Designing a nanobody against a Nudix hydrolase domain-containing protein

How can a binder cover a surface where charged groups lie beside aromatic rings and other nonpolar side chains? This site on a Nudix hydrolase domain-containing protein poses that problem: burying nonpolar surface is generally favorable, but taking water away from a charge has a cost.

Target sequence: MSTKPGIAAAIVVQDDRVLMVQRRVKEGELSWQFPAGEVEAGESPEAAAVRETAEEVGLTVKAVRPLGERVHPKTGRQMSYTACEVVSGTATVVDTEELAELAWITHEQISEFVPYGLFEPVQAYLDEQLLHE

Starting nanobody: EVQLVESGGGLVQPGGSLRLSCAASGFTFSKFGMSWVRQAPGKGLEWIGRIDVRGTTKYNPSLKSLVTISRDNSKNTLYLQMNSLRAEDTATYYCATLMYELGYFFYEYWGQGTTVTVSS

Backbone model:
């Protein structure tokens, strides 16, 4: 009641790449982010991450494990991040009002798409999943 | 834990130049954007500029010709070069980690500041 709904993000990894979406943000600007949206009443953050991925990009995924939570310092929103695997489908931009583009990016491309860095547990997970040395 | 320690401040004459350093530890410096911010005595915070993980910079338009931000990821150090210093550049200078999420920039960790005094 006194707090805004949390935001759940899905960290979807497939074939040594992670799914990013280019979201329309303030003033028509675009920002590369993970599939994400509000956690609904009675919904877990993991379930929200799965649902939002389907709604935004048409991809059926399953939650693998939570990666962590933080409070976004500017907005005060509870942020949760869930590792997800693809079950079926091909990602396409379904929510054209919210999203301009999507991309499956390699570990090397992360700094291009997210030039100011990621929440550390998410970065650690992607280091683990996208780098096979 | 996470530490940012600014250094290089001090007394400088008008027209002089100064390079400030920000030594980072306790996190993977190369994976974070950084910013310089200053606060003149009795004034609010003034953004100087930012630098992303690839070294791309953006500056406060009012300061653009006077400052240069750079980073050396091998030394975990952020730099601020200031030229043609004036009395109004007297301030405490801070470095901070800079994040961008949900369309907003925000500072996560801050240094303690280093004081620059420009006086004849």
């Amino acid at each position: 009641m006194s707090t805004k709904p949390g935001i759940a993000a899905a960290i979807v990894v497939q074939d040594d790449r992670v799914l990013m979406v280019q979201r329309r943000v303030k003033e028509g600007e675009l920002s590369w982010q993970f599939p994400a949206g509000e956690v609904e009443a009675g919904e877990s953050p993991e379930a929200a991450a799965v649902r939002e991925t389907a709604e935004e990009v048409g991809l059926t995924v399953k939650a693998v494990r939570p990666l962590g939570e933080r409070v976004h310092p500017k907005t005060g929103r509870q942020m949760s991040y869930t590792a997800c695997e693809v079950v079926s489908g091909t990602a396409t931009v379904v929510d054209t009002e919210e999203l301009a583009e999507l991309a499956w990016i390699t570990h090397e491309q992360i700094s291009e798409f997210v030039p100011y860095g990621l929440f550390e547990p998410v970065q650690a997970y992607l280091d683990e999943q996208l780098l096979h040395e | 834990e996470v530490q940012l320690v600014e250094s290089g401040g001090g007394l400088v004459q008008p027209g002089g130049s100064l390079r400030l350093s920000c030594a980072a530890s306790g996190f993977t410096f190369s994976k974070f954007g950084m910013s310089w911010v200053r606060q003149a005595p009795g004034k609010g915070l003034e953004w100087i500029g930012r630098i992303d993980v690839r070294g791309t910079t953006k500056y406060n338009p009012s300061l653009k010709s006077l400052v240069t931000i750079s980073r050396d990821n091998s030394k975990n150090t952020l730099y601020l070069q200031m030229n043609s210093l004036r009395a109004e550049d007297t301030a405490t200078y801070y470095c901070a980690t800079l994040m961008y999420e949900l369309g907003y920039f925000f500072y996560e960790y801050w240094g303690q500041g280093t004081t620059v005094t420009v006086s004849s």

All structures and outcomes here are computed, so each verdict describes a modelled interface that no experiment has checked. Residues are numbered sequentially along each chain, not by an antibody scheme. Every edit is made to the nanobody, on the best design so far. Initially that is the starting sequence, which has no reliable predicted placement on the target.

What do I51W and R54T, both in CDR2, do in design 1?

Prediction: The design is inferior to the start by the score. It adds a large ring and removes a positive charge, but neither version has a dependable pose, so contacts cannot explain the difference.

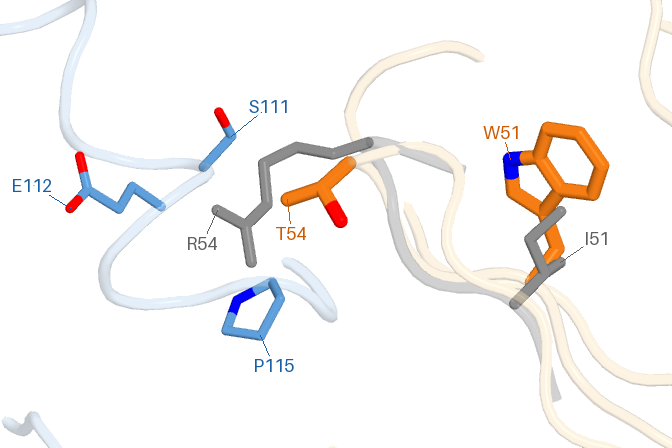
R54T and I51W near target S111, E112 and P115, with old side chains gray, new ones orange and target residues blue. Throughout, dashed lines are the polar contacts of just the one model drawn; a bond that most other predictions lack is treated as absent in the text.

How does design 2 fare with Y100M in CDR3?

Prediction: By the score, it is inferior to the start. A flexible thioether replaces an aromatic ring, and the placement stays too uncertain to suggest a reason.

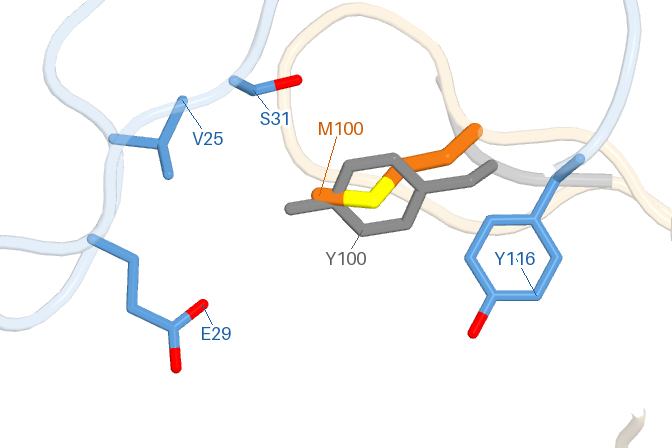
Y100M with target V25, E29, S31 and Y116.

What follows from G33Y in CDR1 and G103F in CDR3 in design 3?

Prediction: The result is inferior, and the start is kept. Replacing glycines adds bulk and restricts the backbone, but without a trustworthy pose the cause remains open.

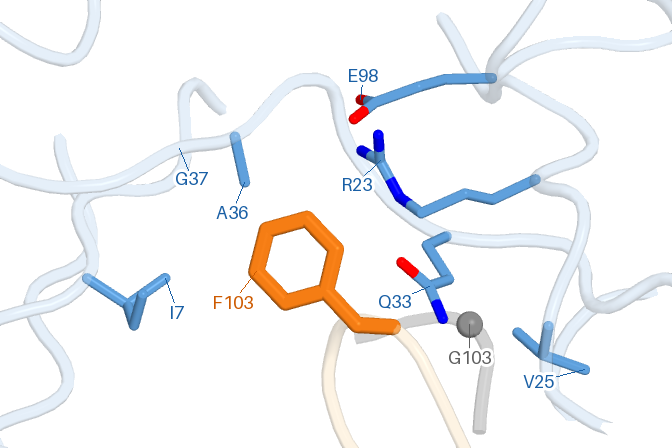
G103F, with the old binder overlaid on the new pose, near target I7, V25 and Q33.

Where does L102Q in CDR3 leave design 4?

Prediction: It is far superior by the score and becomes the best design so far. The previously unplaced nanobody now has a defined pose, with its Q102 against target H72 and M79. Glutamine may suit this partly polar patch because it can pack while presenting an amide where leucine offers only hydrocarbon.

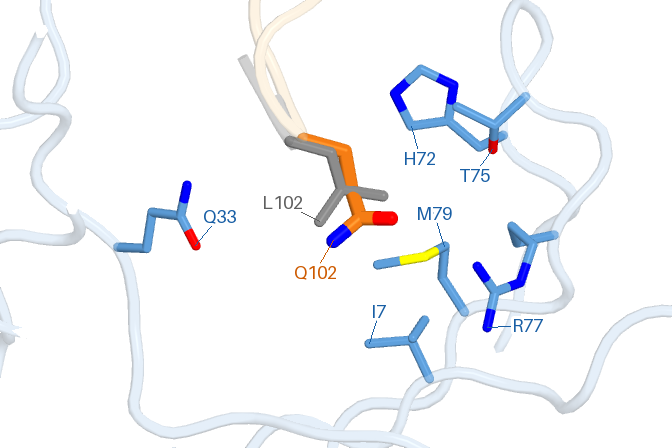
L102Q among target Q33, H72, T75 and M79.

What happens when design 5 adds K58D in CDR2 and E108W in CDR3?

Prediction: The pair is superior by a wide margin, and both edits carry forward. Binder position 58 makes no lasting target contact before or after. At 108, a salt bridge to target R70 gives way to tryptophan packing against R70 and P73, whose flat guanidinium and ring are natural partners for an indole.

Binder F106 also gains contact with target R70, and binder Y109 packs against and hydrogen-bonds to target E120. Binder K31 loses its contacts with target Q123 and D127, and binder E101 its packing on target H72. Tryptophan seems the likelier contributor, but this comparison cannot separate the edits.

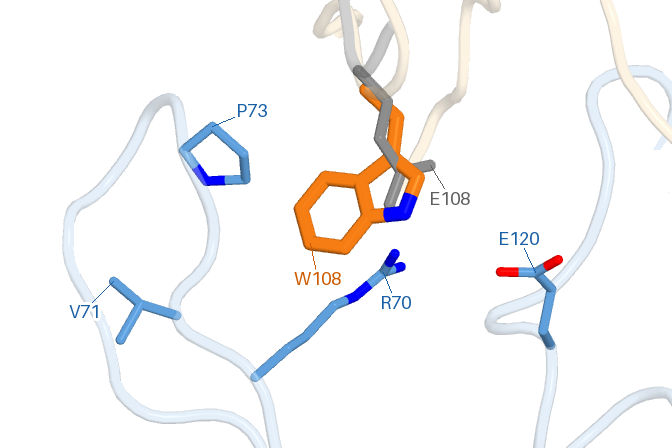
E108W beside target R70, V71, P73 and E120.

How do K31A in CDR1 and M99W in CDR3 affect design 6?

Prediction: They make it far inferior by the score. Binder K31 only grazes the target, while M99 rests on target L118; after the edits, no reliable pose remains. Tryptophan may be too bulky there, though its effect is not isolated.

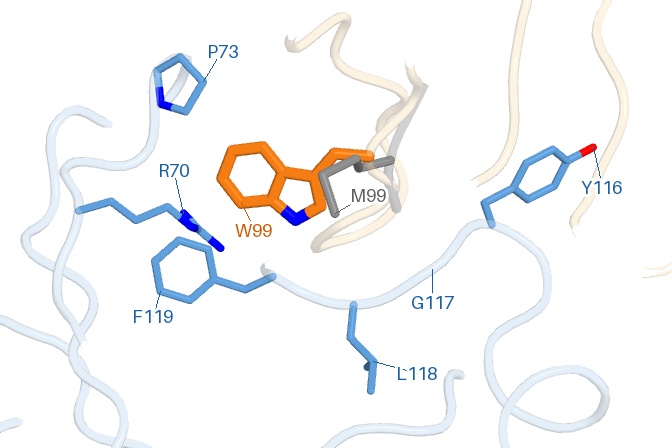
M99W near target Y116, L118 and F119.

Design 7 combines F32N in CDR1 with Y100K in CDR3. How does it compare?

Prediction: It is far inferior to the best design so far. Binder F32 lies against target E120, and binder Y100 against target Y116. With polar replacements the placement becomes uncertain, plausibly because ring packing is lost at one or both positions.

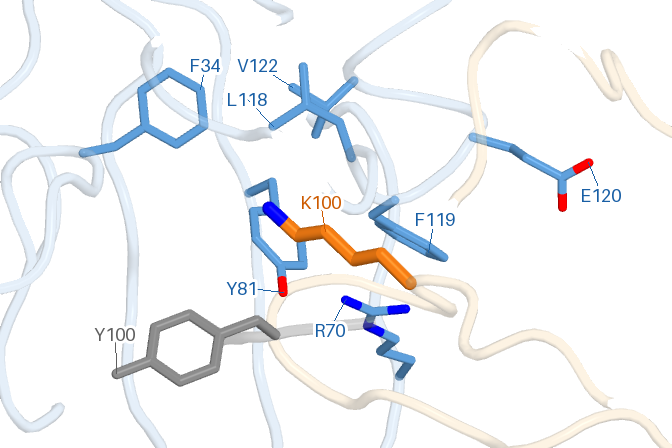
Y100K, overlaid on the earlier design's pose, with target R70, Y81, L118 and F119.

What comes of the CDR3 edits F105T and Y109W in design 8?

Prediction: The score rates it far inferior. Before the edits, binder F105 touches target Y116, and binder Y109 hydrogen-bonds to target E120; afterward the pose is unresolved. Threonine offers less surface and tryptophan lacks the hydroxyl, and either could matter.

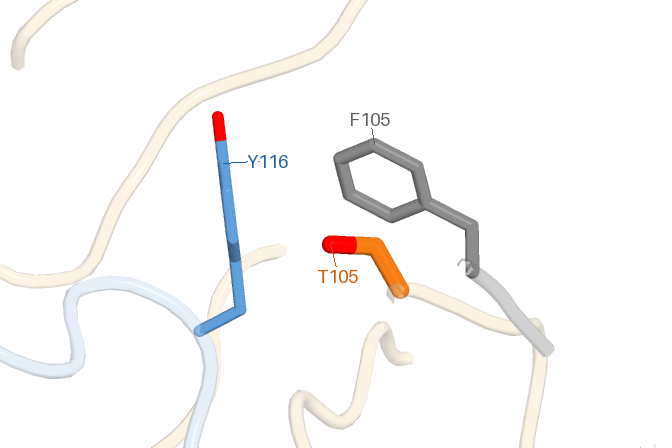
F105T next to target Y116.

How does design 9 respond to G33M in CDR1 and Y104E in CDR3?

Prediction: It proves far inferior and has no dependable placement. In the best design so far, binder G33 forms a backbone hydrogen bond with the backbone of target Y116, and binder Y104 covers target K74 and T75. Methionine might obstruct that close approach, or glutamate might replace the ring poorly despite the nearby lysine.

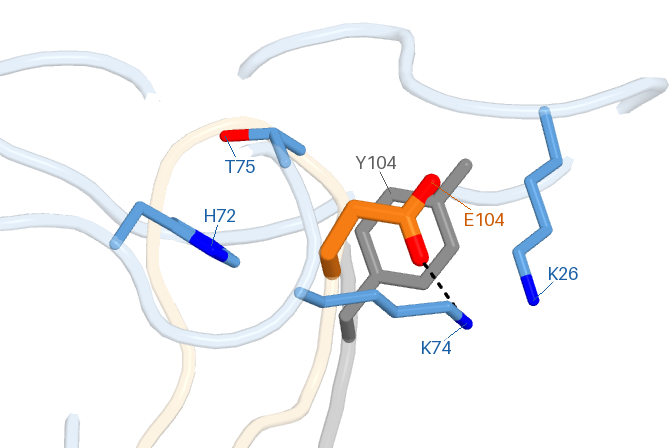
Y104E with target K26, H72, K74 and T75.

What is the effect of R54Y in CDR2 and F106T in CDR3 in design 10?

Prediction: This design is inferior by a large margin. Binder R54 lies along target S111 and E112, and binder F106 spans target R70, H72 and P73, whereas the variant cannot be placed reliably. Threonine probably cannot cover the same patch, but losing arginine may also contribute.

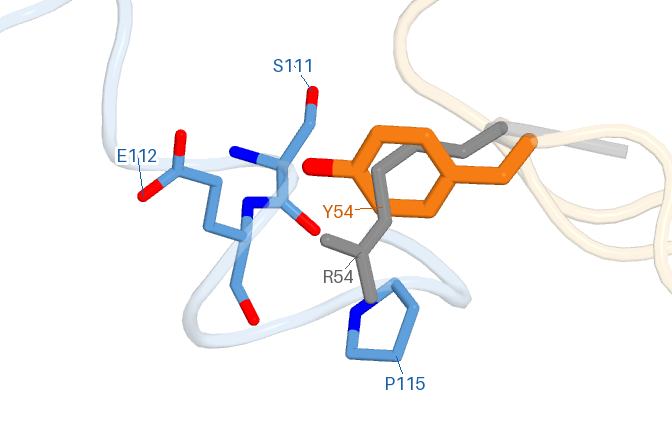
R54Y near target S111, E112 and P115.

What if design 11 pairs R54Y with F105L instead?

Prediction: It too is far inferior by the score. The edits alter the binder's contacts with target S111, E112 and Y116, and no clear pose survives. The shared R54Y is a suspect, but each pairing also removes a phenylalanine.

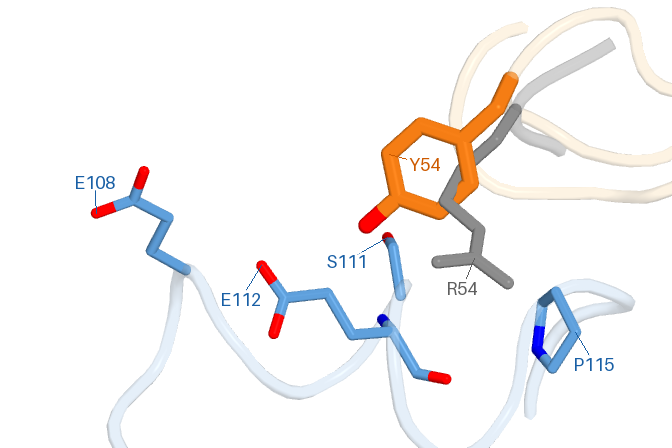
R54Y with target E108, S111, E112 and P115.

Where do L98M and Y104H, both in CDR3, put design 12?

Prediction: It is about level by the score, and neither edit is kept. Binder M98 only brushes target Y116, where leucine packs. Binder H104 retains the tyrosine's contacts with target K74 and T75 and adds H72, suggesting that another ring can serve. Binder K31 regains target Q123 and D127, while the backbone of binder G103 loses its hydrogen bond to target K26.

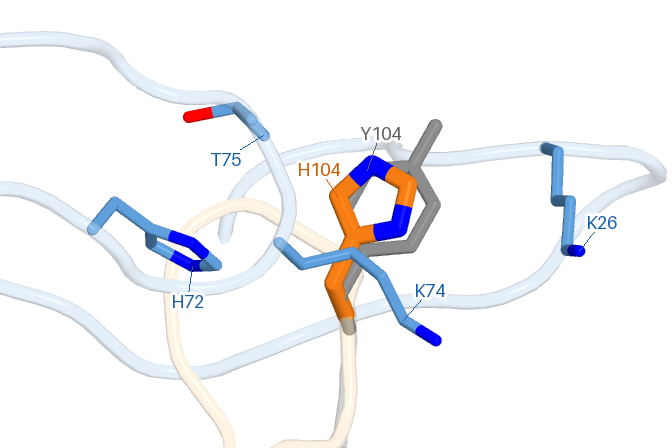
Y104H beside target K26, H72, K74 and T75.

How does design 13 do with R54H in CDR2 and Y104S in CDR3?

Prediction: It comes out far inferior, with an uncertain pose. Shorter side chains replace those that reach target S111 and E112 and target K74 and T75, so lost packing at either patch could be responsible.

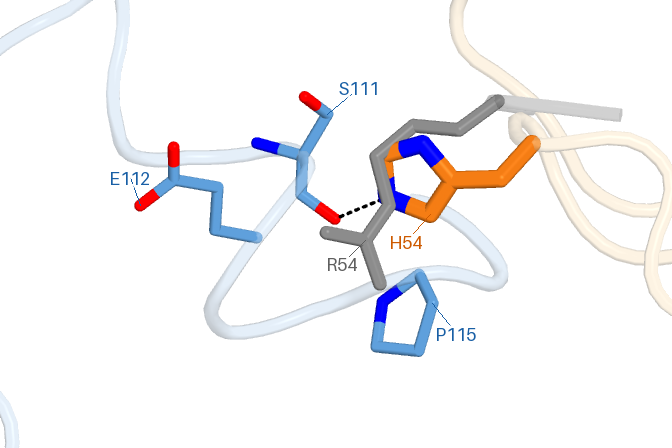
R54H near target S111, E112 and P115.

What do K31N in CDR1 and L98V in CDR3 mean for design 14?

Prediction: It is superior by the score and becomes the best design so far. Binder N31, like the lysine, only skims the target, and V98 keeps leucine's packing against target Y116. Binder R50 loses a hydrogen bond to that tyrosine. These contacts do not explain the gain.

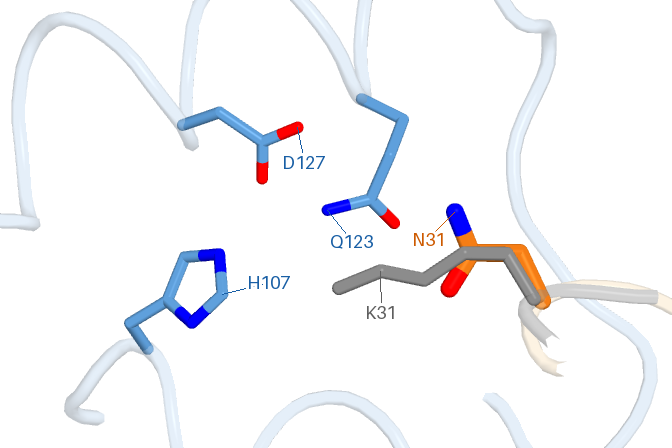
K31N with target H107, Q123 and D127.

Design 15 carries D52W in CDR2 and W108D in CDR3. What results?

Prediction: By the score it is far inferior. Binder D52 sits against target P115 and Y116, and binder W108 against target R70 and P73; the variant has no reliable pose. Crowding at 52 and lost packing at 108 are both possible causes.

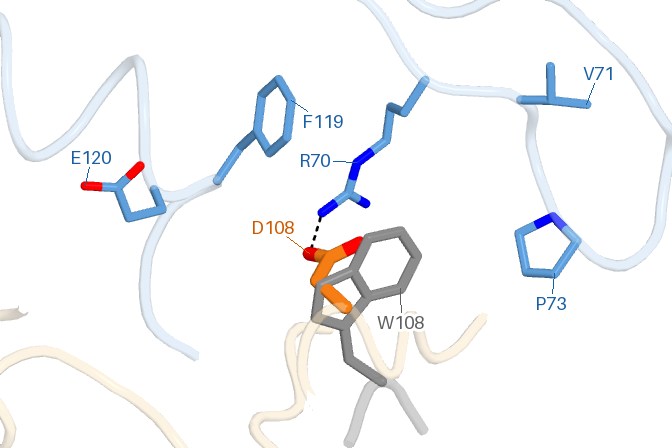
W108D near target R70, P73, F119 and E120.

What does W108D do alone, in design 16?

Prediction: The single edit leaves the design far inferior. Binder D108 forms a salt bridge with target R70 in place of tryptophan's packing on R70 and P73. Other contacts shift: binder V53, M99 and E101 gain packing, but binder R54 loses target S111, and both the backbone hydrogen bond of binder E101 and the packing of Q102 with target H72 disappear. As with the earlier glutamate, charge pairing appears to serve this position less well than a broad ring.

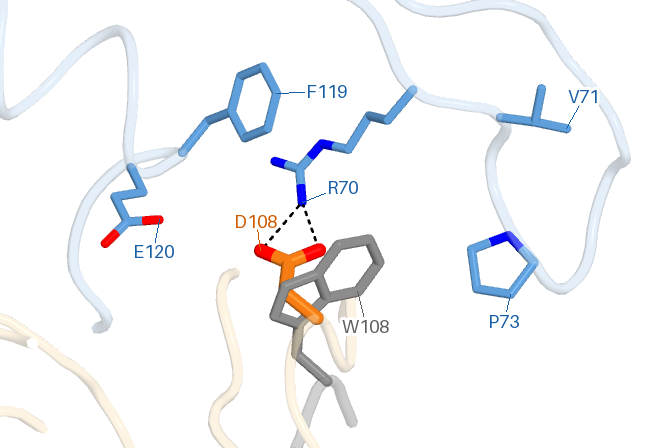
W108D with target R70, V71, P73 and E120.

The overall best is design 14, which carries K31N, K58D, L98V, L102Q and E108W. It is far superior to the start by the score, and its interface is predicted with confidence.

Final sequence: EVQLVESGGGLVQPGGSLRLSCAASGFTFSNFGMSWVRQAPGKGLEWIGRIDVRGTTDYNPSLKSLVTISRDNSKNTLYLQMNSLRAEDTATYYCATVMYEQGYFFYWYWGQGTTVTVSS

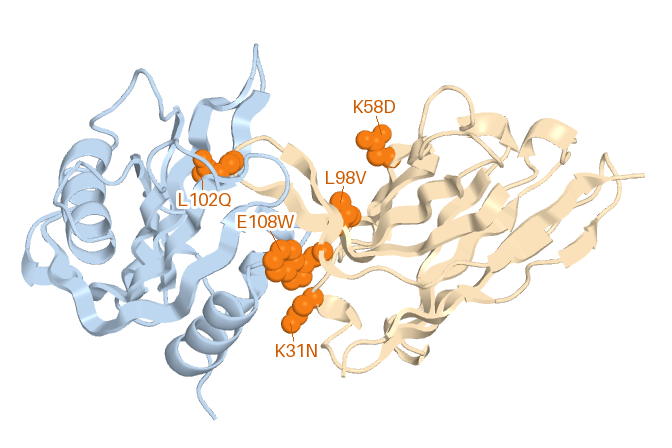
The whole final complex, with the target pale blue, the binder pale orange and side chains that differ from the start as orange spheres.

The predictions favor a binder that covers two main patches. Around target R70, H72, P73 and M79, they favor glutamine at binder 102 and tryptophan at 108, each supported by a single-edit comparison. Binder F106 packs alongside, and binder E101 pairs with target R70 and hydrogen-bonds to target Y81. Around target P115, Y116 and L118, the modelled interface uses backbone hydrogen bonds from binder G33 and V53, rings at 100 and 105, moderate nonpolar side chains at 98 and 99, and packing from R50 and D52.

At the edges, the predictions favor keeping binder F32 and Y109 against target E120, arginine at binder 54, and a ring at binder 104. They disfavor an acid at binder 108 despite its salt bridge. On the less direct evidence of paired edits, they also disfavor added bulk at binder 33, 52 or 99 and the exchange of interface rings for small or charged side chains.